The surface this binder covers is a largely helical face of the antitoxin HigA, an HTH-type transcriptional regulator from Ferrimonas sediminicola. Acidic side chains lie among aliphatic and aromatic ones there. The binder is an antibody Fv.

Target sequence: MKHMNTESITTLESAIEQFPFICEIRTPEEHEKALILMDQLTDDYDVNLAIIDILWPTIERYEKSAPELTKFNDELAKLNRGIE

Starting design: VH: QVQLVQSGAEVKKPGSSVKVSCKASGGFSILFVISWVRQAPGQGLEWMGGIRRIYGLPNYAQKFQGRVTITADESTSTAYMELSSLRSEDTAVYYCARHNFLSDGSDQYYIWGQGTMVTVSS VL: DIQMTQSPSTLSASVGDRVTITCRASQSVYDNLAWYQQKPGKAPKLLIYKASNLQSGVPSRFSGSGSGTEFTLTISSLQPDDFATYYCQQNFYSRYTFGGGTKVEIK

Co-folded model of the target and the binder:
């Protein structure tokens, strides 16, 4: 059976340190970095599909509950009520 | 009630530019969810670009990259689309549309402007 | 940009028929797919968002299904008001794409 070598594990750890938001976004600053990375990744979907499959769900989870996006949705709801 | 009202029809010469405006009635901000879509006579819908998310960064279809500029003015609740280096194949109806691209799908308001006819002829 | 292939381009049907329209994406768009209806001289109208969610005010005879790269719009029993052109649109992330359209005509 093939074992993962130490250099491959170290490389993976370094990549995760460089992109701590890849699995979880906690701040608007991390969200912006995630969108910048996603812009780059989506220029070549075939090459970057594995990373896109990790990053997109992470972005989606953050955007569902982010306070800054909730404010936008709340302002929209106020305009809807004003119609009545 | 929210409505998107676009500027009037334009006739343009090849090589010139056109700037179409899209005003949200009721003073509502449209910065995060506006898209521009065109439709040539007898043809299908074509997405051109939009103002992206809460950060206000535009994003464009590759076909229009370098020719289209999408902007907005929060103080007047008006979005703009400018298309440069016009050609006859740019003759189309240009729509602005409010699109919820947040993944939760909870926003019920997808509203289209009335469309702006742009004719490019010599 | 992600290509959207919509079929058929034209469909002849009678009132009461079950109508099925399909879209295929060149890359996975997950469930980020919308369906629009357009009548001549009018702006498009949203029917289905997030692949399968019926927009408020749209009759229940409309339904959407699919995920990833394959999507279907179904009209269970075609009504006179349903003769129109239908478009799918992928709205994955930031650069969106419409399908070529399906014109549903009276047979």
């Amino acid at each position: 059976m093939k074992h993962m070598n130490t250099e491959s594990i170290t490389t993976l750890e370094s990549a995760i340190e460089q992109f701590p938001f890849i699995c979880e976004i906690r701040t608007p600053e991390e969200h912006e970095k995630a969108l910048i990375l996603m812009d780059q990744l989506t220029d070549d979907y075939d090459v970057n599909l594995a990373i896109i499959d990790i990053l997109w769900p992470t972005i989606e989870r953050y955007e569902k509950s982010a306070p800054e996006l909730t404010k936008f949705n709340d302002e929209l709801a106020k305009l809807n009520r004003g119609i009545e | 009630q929210v409505q998107l009202v676009q500027s009037g029809a334009e006739v343009k010469k090849p090589g010139s530019s056109v700037k179409v405006s899209c005003k949200a009635s009721g003073g509502f901000s449209i910065l995060f969810v506006i898209s521009w879509v065109r439709q040539a006579p007898g043809q299908g819908l074509e997405w051109m670009g939009g103002i992206r998310r809460i950060y206000g960064l535009p994003n464009y279809a590759q076909k229009f990259q370098g020719r289209v500029t999408i902007t907005a003015d929060e103080s007047t609740s008006t979005a703009y689309m400018e298309l440069s280096s016009l050609r006859s194949e740019d003759t189309a109806v240009y729509y602005c549309a409010r699109h919820n691209f947040l993944s939760d799908g909870s926003d019920q308001y997808y509203i289209w402007g009335q469309g702006t006819m742009v004719t490019v002829s010599s | 940009d992600i290509q959207m292939t919509q079929s058929p381009s034209t469909l002849s049907a009678s009132v009461g028929d079950r109508v099925t329209i399909t879209c295929r994406a060149s890359q996975s768009v997950y469930d980020n797919l919308a369906w629009y209806q357009q009548k001549p001289g009018k702006a498009p109208k949203l029917l289905i968002y997030k692949a399968s969610n019926l927009q408020s005010g749209v009759p229940s005879r409309f339904s959407g299904s699919g995920s990833g790269t394959e999507f279907t719009l179904t009209i269970s029993s075609l009504q006179p008001d349903d003769f129109a052109t239908y478009y799918c649109q992928q709205n994955f992330y930031s650069r969106y794409t419409f399908g070529g359209g399906t014109k549903v005509e009276i047979k």

Every structure and outcome here is computed, not measured, with each design judged at its predicted interface. Binder residues are marked VH or VL and numbered sequentially along each chain, and unmarked residues are the target's. Each trial modifies the best design so far and is compared with it.

In trial 1, what does VL p.Lys50Leu/p.Tyr93Thr/p.Arg95Asn do to affinity for the target?

Result: It lowers predicted affinity sharply, and no reliable pose emerges. In the starting design, VL Lys50 and VL Arg95 form salt bridges with Glu60 and Asp43, while VL Tyr93 lies against Leu35, Met38, Asp39 and Trp56. Removing positive charges plausibly hurts on this acidic face, though no single change can be blamed.

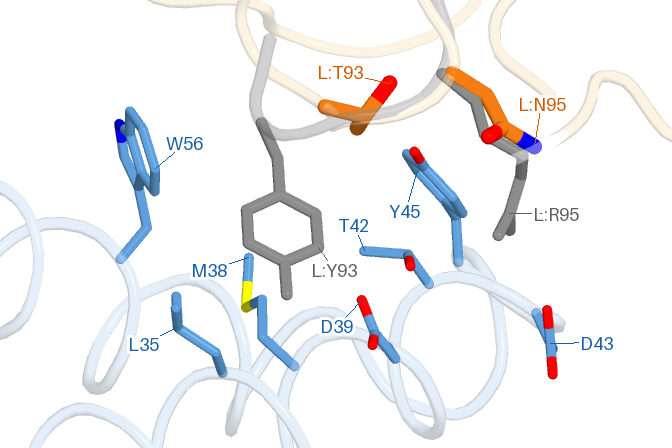
VL p.Tyr93Thr/p.Arg95Asn overlaid on the earlier pose near Asp39, Asp43 and Trp56, with old side chains gray, new ones orange and target residues blue. Dashes in these pictures mark polar contacts in a single prediction; only those that persist from model to model count as bonds in the text.

What's the likely effect of VH p.Arg52Ile/p.Tyr55Trp/p.Asn59Tyr in trial 2?

Result: Likely a large loss in binding, with the pose uncertain. Of these CDR-H2 residues, VH Tyr55 does most, hydrogen-bonding to His31 and the Pro28 backbone while resting on Glu32 and Leu35. Tryptophan is bulkier and lacks the hydroxyl, so it may fit poorly.

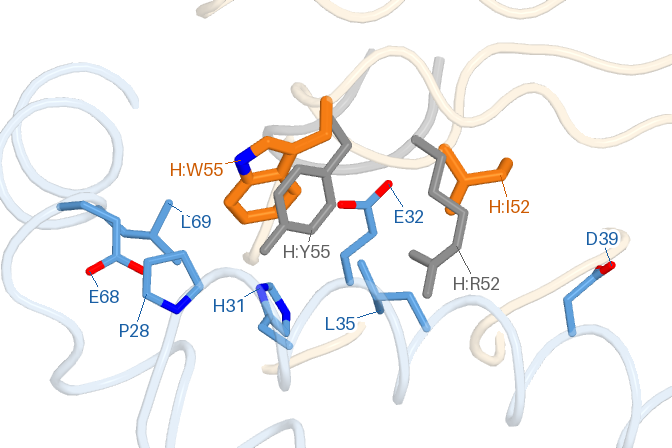
VH p.Arg52Ile/p.Tyr55Trp near Pro28, His31, Glu32 and Leu35.

Does trial 3, VH p.Gly26Gln/p.Asp107Glu with VL p.Tyr30Thr, reduce the binder's affinity?

Result: Yes, it is predicted to, though the variant cannot be placed with confidence. The original VH residues contribute little contact, but VL Tyr30 in CDR-L1 hydrogen-bonds to Asp53 and leans on Trp56. Threonine is probably too short to do the same.

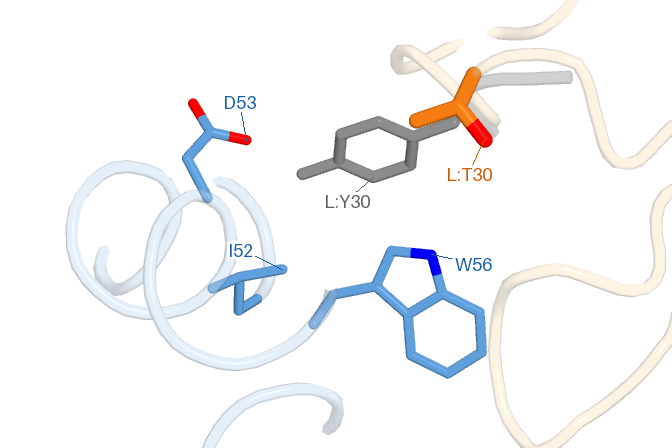
VL p.Tyr30Thr overlaid on the earlier pose near Ile52, Asp53 and Trp56.

In trial 4, what does VH p.Tyr110Asp with VL p.Tyr93Gly/p.Ser94Val do to affinity?

Result: It raises predicted affinity greatly, and all three changes are carried forward. In CDR-L3, VL Gly93 gives up the tyrosine's hydrogen bonds and most of its packing. VL Val94 now nestles against Met38, Asp39 and Trp56, where serine only grazed Asp39. Removing the ring may make room for this compact, nonpolar neighbour.

The pose shifts too. VH Leu57 reaches Ile36 and VL Arg95 adds a salt bridge to Asp39, while VL Lys50 loses its bridge to Glu60. VH position 110 has no lasting contact either way, and the credit belongs to the set.

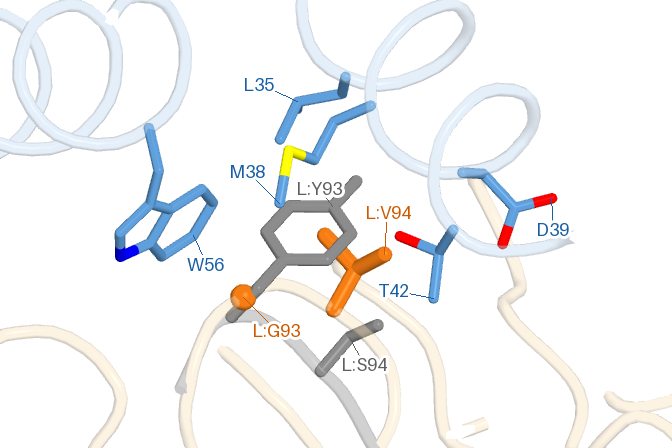
VL p.Tyr93Gly/p.Ser94Val near Met38, Asp39 and Trp56.

What's the likely effect of VH p.Ile30Val/p.Asn59His with VL p.Phe92Asn in trial 5?

Result: Likely a loss in binding. VL Phe92 sits against Tyr45, Ile52 and Trp56, and asparagine trades that hydrophobic packing for a hydrogen bond to Tyr45. The shorter VH Val30 loses Glu75 and Leu79, while VH His59 keeps the hydrogen bond to Asp39. Lost packing is the probable cost.

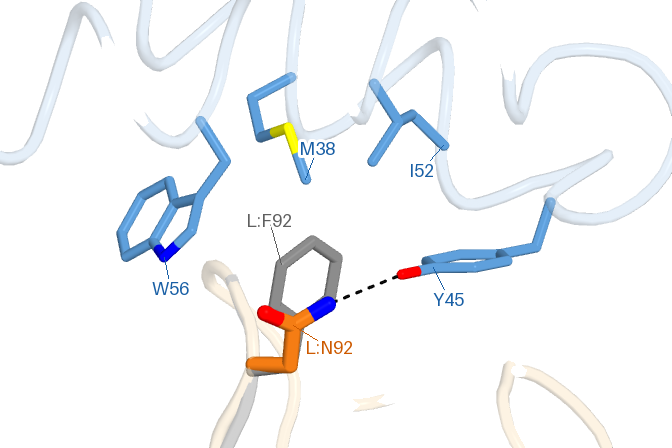
VL p.Phe92Asn near Tyr45, Ile52 and Trp56.

Does trial 6, VH p.Tyr55Phe/p.Ser103Arg with VL p.Phe92Tyr, reduce affinity?

Result: Yes, the predicted drop is large. Without its hydroxyl, VH Phe55 loses the hydrogen bonds to Pro28 and His31 and packs only on His31. VL Tyr92 gains a hydrogen bond to Asp53 but leaves Tyr45, and VH position 103 stays out of steady contact. A hydroxyl seems useful at VH position 55 and perhaps unwelcome at VL position 92.

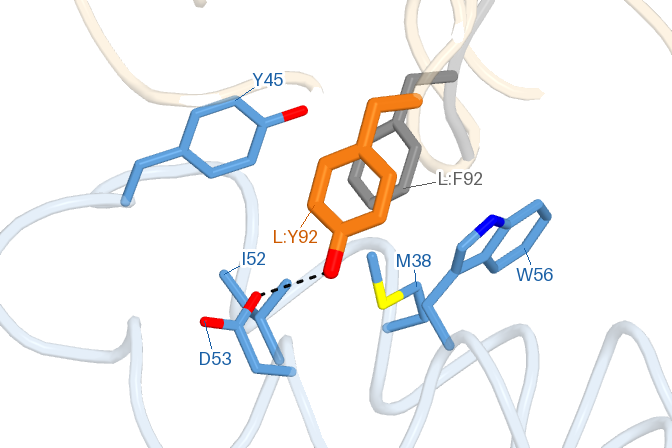
VL p.Phe92Tyr near Tyr45, Ile52, Asp53 and Trp56.

In trial 7, what does VH p.Tyr55Asn with VL p.Phe92Tyr/p.Val94Glu do to affinity?

Result: It lowers predicted affinity steeply, leaving no dependable pose. Glutamate would put a negative charge where VL Val94 meets Met38, Trp56 and the acidic Asp39. VH Asn55 can form hydrogen bonds but lacks tyrosine's reach and ring.

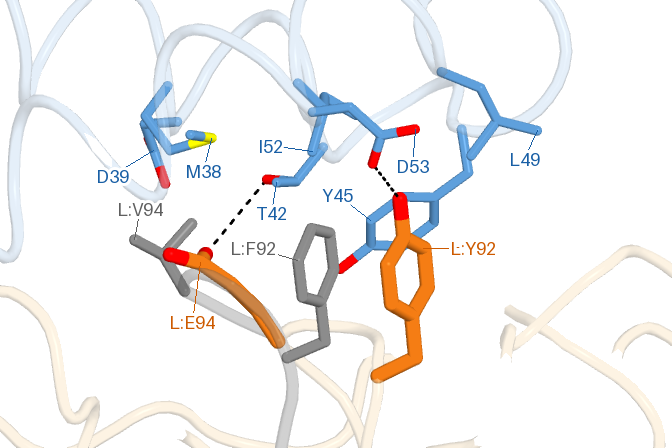
VL p.Phe92Tyr/p.Val94Glu near Met38, Asp39, Tyr45 and Ile52.

What's the likely effect of VH p.Asn59Leu with VL p.Ser28Ile/p.Arg95Phe in trial 8?

Result: Likely a major loss in binding, with the placement in doubt. VL Arg95 bridges Asp39 and Asp43, and VH Asn59 hydrogen-bonds to Asp39. Nonpolar replacements would strip those carboxylates of their partners. VL Ser28 has no stable contact to lose.

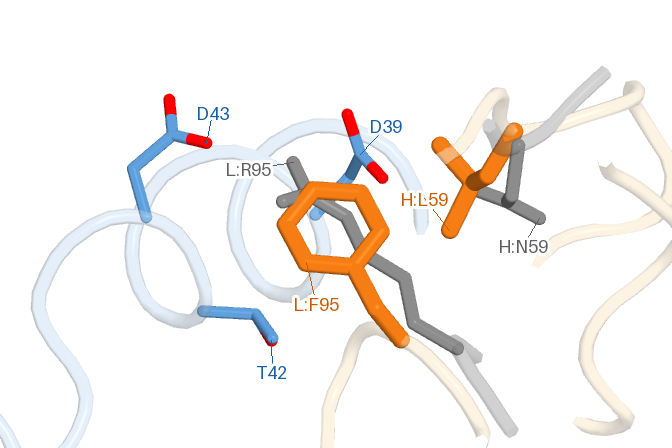
VL p.Arg95Phe and VH p.Asn59Leu overlaid on the earlier pose near Asp39, Thr42 and Asp43.

Does trial 9, VH p.Arg52Lys/p.Tyr55Phe with VL p.Tyr30Phe, reduce affinity?

Result: Yes, heavily in the prediction, which settles on no clear pose. VH Arg52 rests on Leu35, and lysine keeps its charge. The tyrosines keep their rings but lose the hydroxyls that can bond to Pro28, His31 and Asp53, suggesting that rings alone are insufficient.

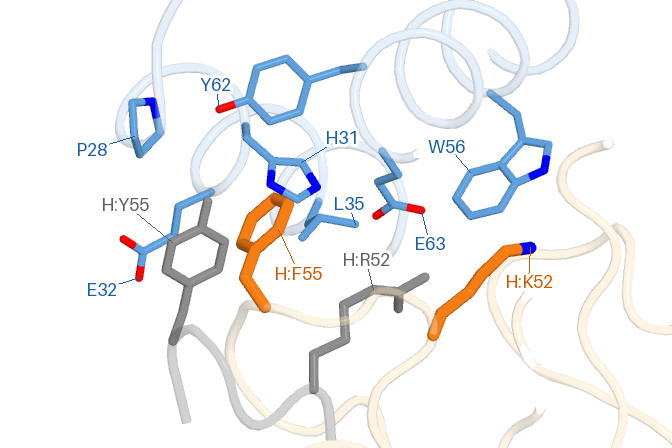
VH p.Arg52Lys/p.Tyr55Phe overlaid on the earlier pose near Pro28, His31 and Leu35.

In trial 10, what does VH p.Arg53Leu/p.Asp104Glu with VL p.Asn32Tyr do to affinity?

Result: It raises predicted affinity, and all three changes are kept. VL Asn32 only brushes Glu60, whereas the longer tyrosine lies against it and forms a hydrogen bond. Neither VH position holds a target contact before or after, yet nearby VH Leu31 and VH Asn100 gain Asn73, and VH Leu102 gains Leu69. The tyrosine is the most direct explanation, though indirect VH effects may share the credit.

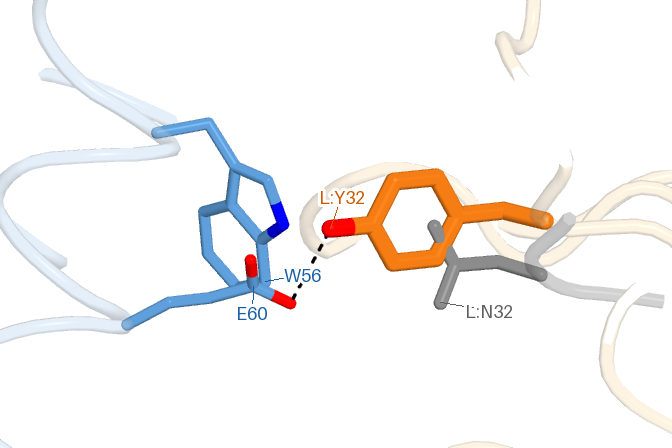
VL p.Asn32Tyr near Trp56 and Glu60.

What's the likely effect of VH p.Leu31Arg/p.Leu57Glu with VL p.Gly93Glu in trial 11?

Result: Likely a large loss in binding, without a trustworthy pose. VH Leu31 packs against Phe72 and Asn73, and VH Leu57 against Leu35 and Ile36. Charges probably suit these mostly oily spots badly, and VL Glu93 could crowd the space beside Met38 and Trp56.

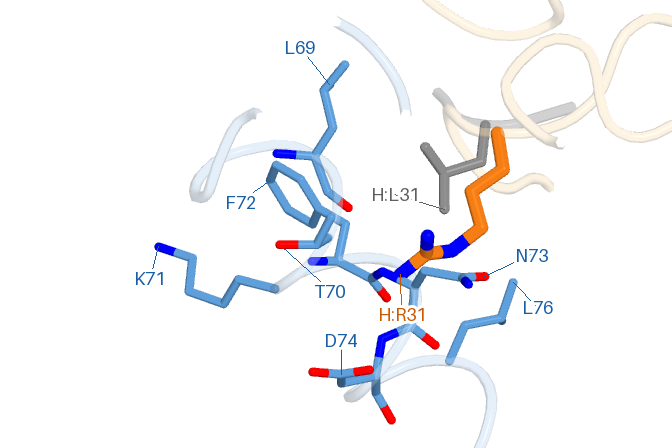
VH p.Leu31Arg overlaid on the earlier pose near Leu69, Phe72 and Asn73.

Does trial 12, VH p.Ser29Gly/p.Leu57Val/p.Phe101Tyr, reduce affinity?

Result: Yes, modelled affinity falls. VH Val57 loses Leu35 and only skims Ile36, apparently too short for leucine's job. In CDR-H3, VH Tyr101 keeps Glu63 but loses Leu69, while VH Gly29 drops a faint contact with Leu76. Gains elsewhere, including a salt bridge from VH Arg52 to Glu63, do not compensate.

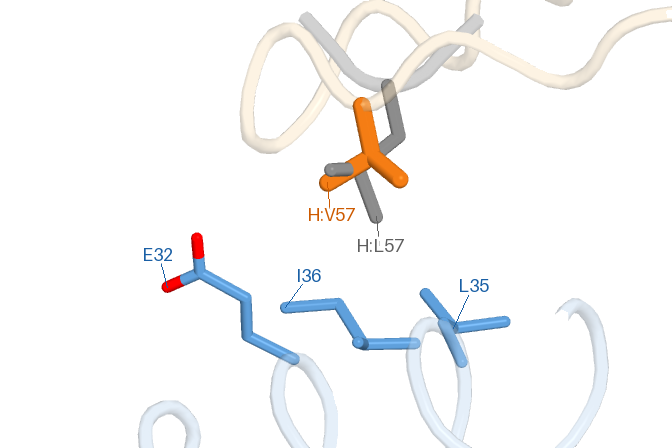
VH p.Leu57Val near Glu32, Leu35 and Ile36.

In trial 13, what does VH p.Tyr55Gly/p.Asn100Ser with VL p.Phe92Tyr do to affinity?

Result: It lowers predicted affinity substantially. VH Gly55 has no side chain to maintain tyrosine's bonds and packing, and VH Ser100 loses the hydrogen bond to Asn73. VL Tyr92 again exchanges Tyr45 for Asp53. CDR-H3 also lets go of Leu69, so the damage appears widespread.

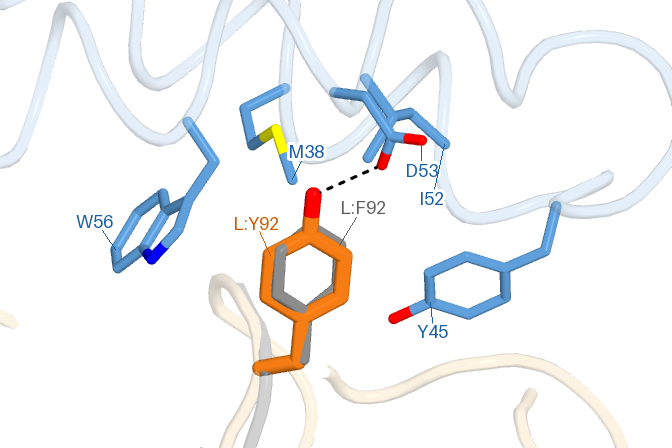
VL p.Phe92Tyr near Met38, Tyr45, Asp53 and Trp56.

What's the likely effect of VH p.Ile54Pro/p.Phe101Trp with VL p.Tyr30Phe in trial 14?

Result: Likely a steep loss in binding. VH Trp101 holds neither Glu63 nor Leu69, perhaps because its ring is too large. VL Phe30 cannot hydrogen-bond to Asp53 and merely grazes it. VH Pro54 loses light contacts with His31 and Leu69 and may distort its loop.

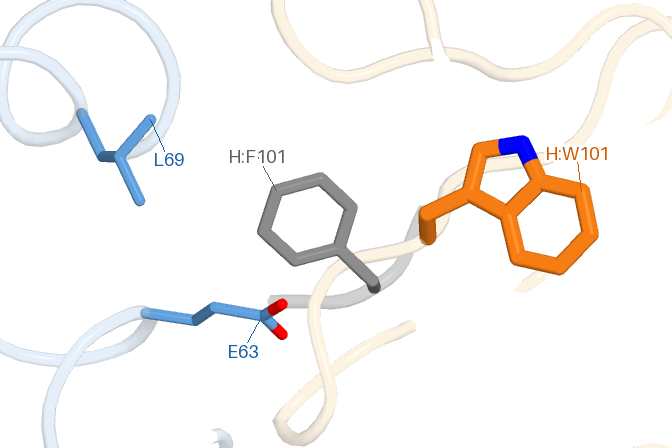
VH p.Phe101Trp near Glu63 and Leu69.

Does trial 15, VL p.Tyr32Trp/p.Phe92Leu/p.Arg95Tyr, reduce affinity?

Result: Yes, greatly by prediction, though the pose is unresolved. VL Trp32 lacks the hydroxyl suited to Glu60, and VL Leu92 offers no ring to Tyr45 and Trp56. Neutral VL Tyr95 cannot form salt bridges with Asp39 and Asp43. Any of these could contribute.

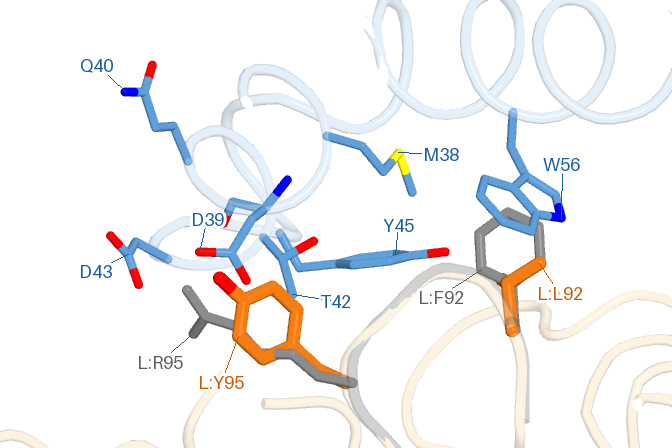
VL p.Phe92Leu/p.Arg95Tyr overlaid on the earlier pose near Asp39, Asp43, Tyr45 and Trp56.

In trial 16, what does VH p.Leu57Asn/p.Phe101Leu with VL p.Tyr32Asn do to affinity?

Result: It lowers predicted affinity. Polar VH Asn57 loses Ile36 and scarcely meets Leu35, while VH Leu101 keeps Glu63 but loses Leu69. Returning VL position 32 to asparagine removes its hold on Glu60, consistent with a useful role for tyrosine. New salt bridges, VH Arg52 to Glu63 and VH Glu104 to Lys64, fail to offset the losses.

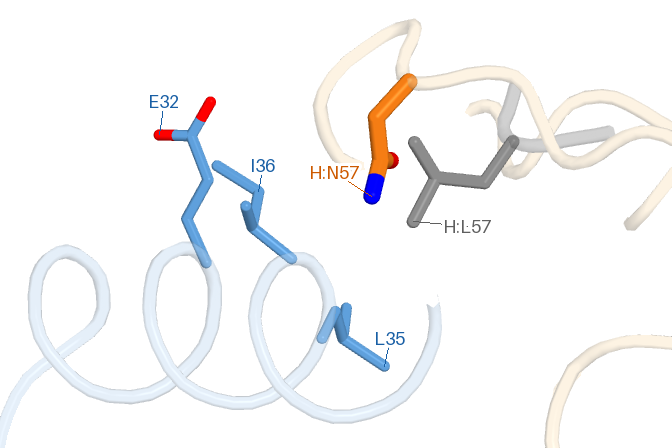
VH p.Leu57Asn near Glu32, Leu35 and Ile36.

What's the likely effect of VH p.Arg52Ile/p.Tyr55Asp/p.Leu102Glu in trial 17?

Result: Likely a large loss in binding, with no convincing pose. VH Asp55 would replace a ring with a negative charge near Glu32. VH Glu102 would do something similar near Glu63, where leucine also packs against Lys64, Leu69 and Asn73. Repulsion is plausible, especially with the charge of VH Arg52 gone.

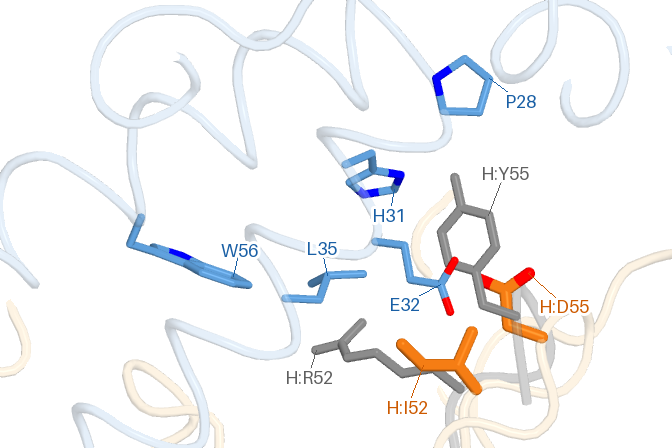
VH p.Arg52Ile/p.Tyr55Asp overlaid on the earlier pose near His31, Glu32 and Leu35.

The best design overall comes from trial 10 and carries VH p.Arg53Leu/p.Asp104Glu/p.Tyr110Asp and VL p.Asn32Tyr/p.Tyr93Gly/p.Ser94Val. It is predicted to bind far better than the starting design, with moderate confidence in its interface.

Final design: VH: QVQLVQSGAEVKKPGSSVKVSCKASGGFSILFVISWVRQAPGQGLEWMGGIRLIYGLPNYAQKFQGRVTITADESTSTAYMELSSLRSEDTAVYYCARHNFLSEGSDQYDIWGQGTMVTVSS VL: DIQMTQSPSTLSASVGDRVTITCRASQSVYDYLAWYQQKPGKAPKLLIYKASNLQSGVPSRFSGSGSGTEFTLTISSLQPDDFATYYCQQNFGVRYTFGGGTKVEIK

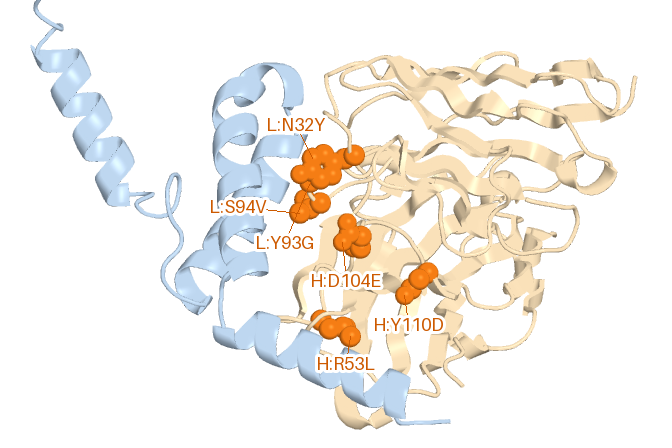
The whole final complex, with the target pale blue, the binder pale orange and side chains that differ from the start as orange spheres.

What does this target want from a binder? Changes always came in groups, so each preference is an inference. On the hydrophobic patches, the predictions favor close-fitting nonpolar side chains: VL Phe92 against Tyr45, Ile52 and Trp56, and VL Val94, beside a small VL Gly93, against Met38 and Trp56. Likewise, VH Leu57 covers Leu35 and Ile36, VH Leu31 covers Phe72, and VH Phe101 and VH Leu102 meet Glu63 and Leu69.

At the polar sites, they favor tyrosines with both reach and a hydroxyl: VH Tyr55 for Pro28 and His31, VL Tyr30 for Asp53, and VL Tyr32 for Glu60. They also favor positive VL Arg95 at Asp39 and Asp43, with hydrogen bonds from VH Asn59 to Asp39 and VH Asn100 to Asn73.

The predictions argue against removing those hydroxyls or that charge, placing acids beside the target's carboxylates, and resizing or adding polarity to the nonpolar contacts. Even swaps between phenylalanine and tyrosine appear only in designs with weaker predicted binding.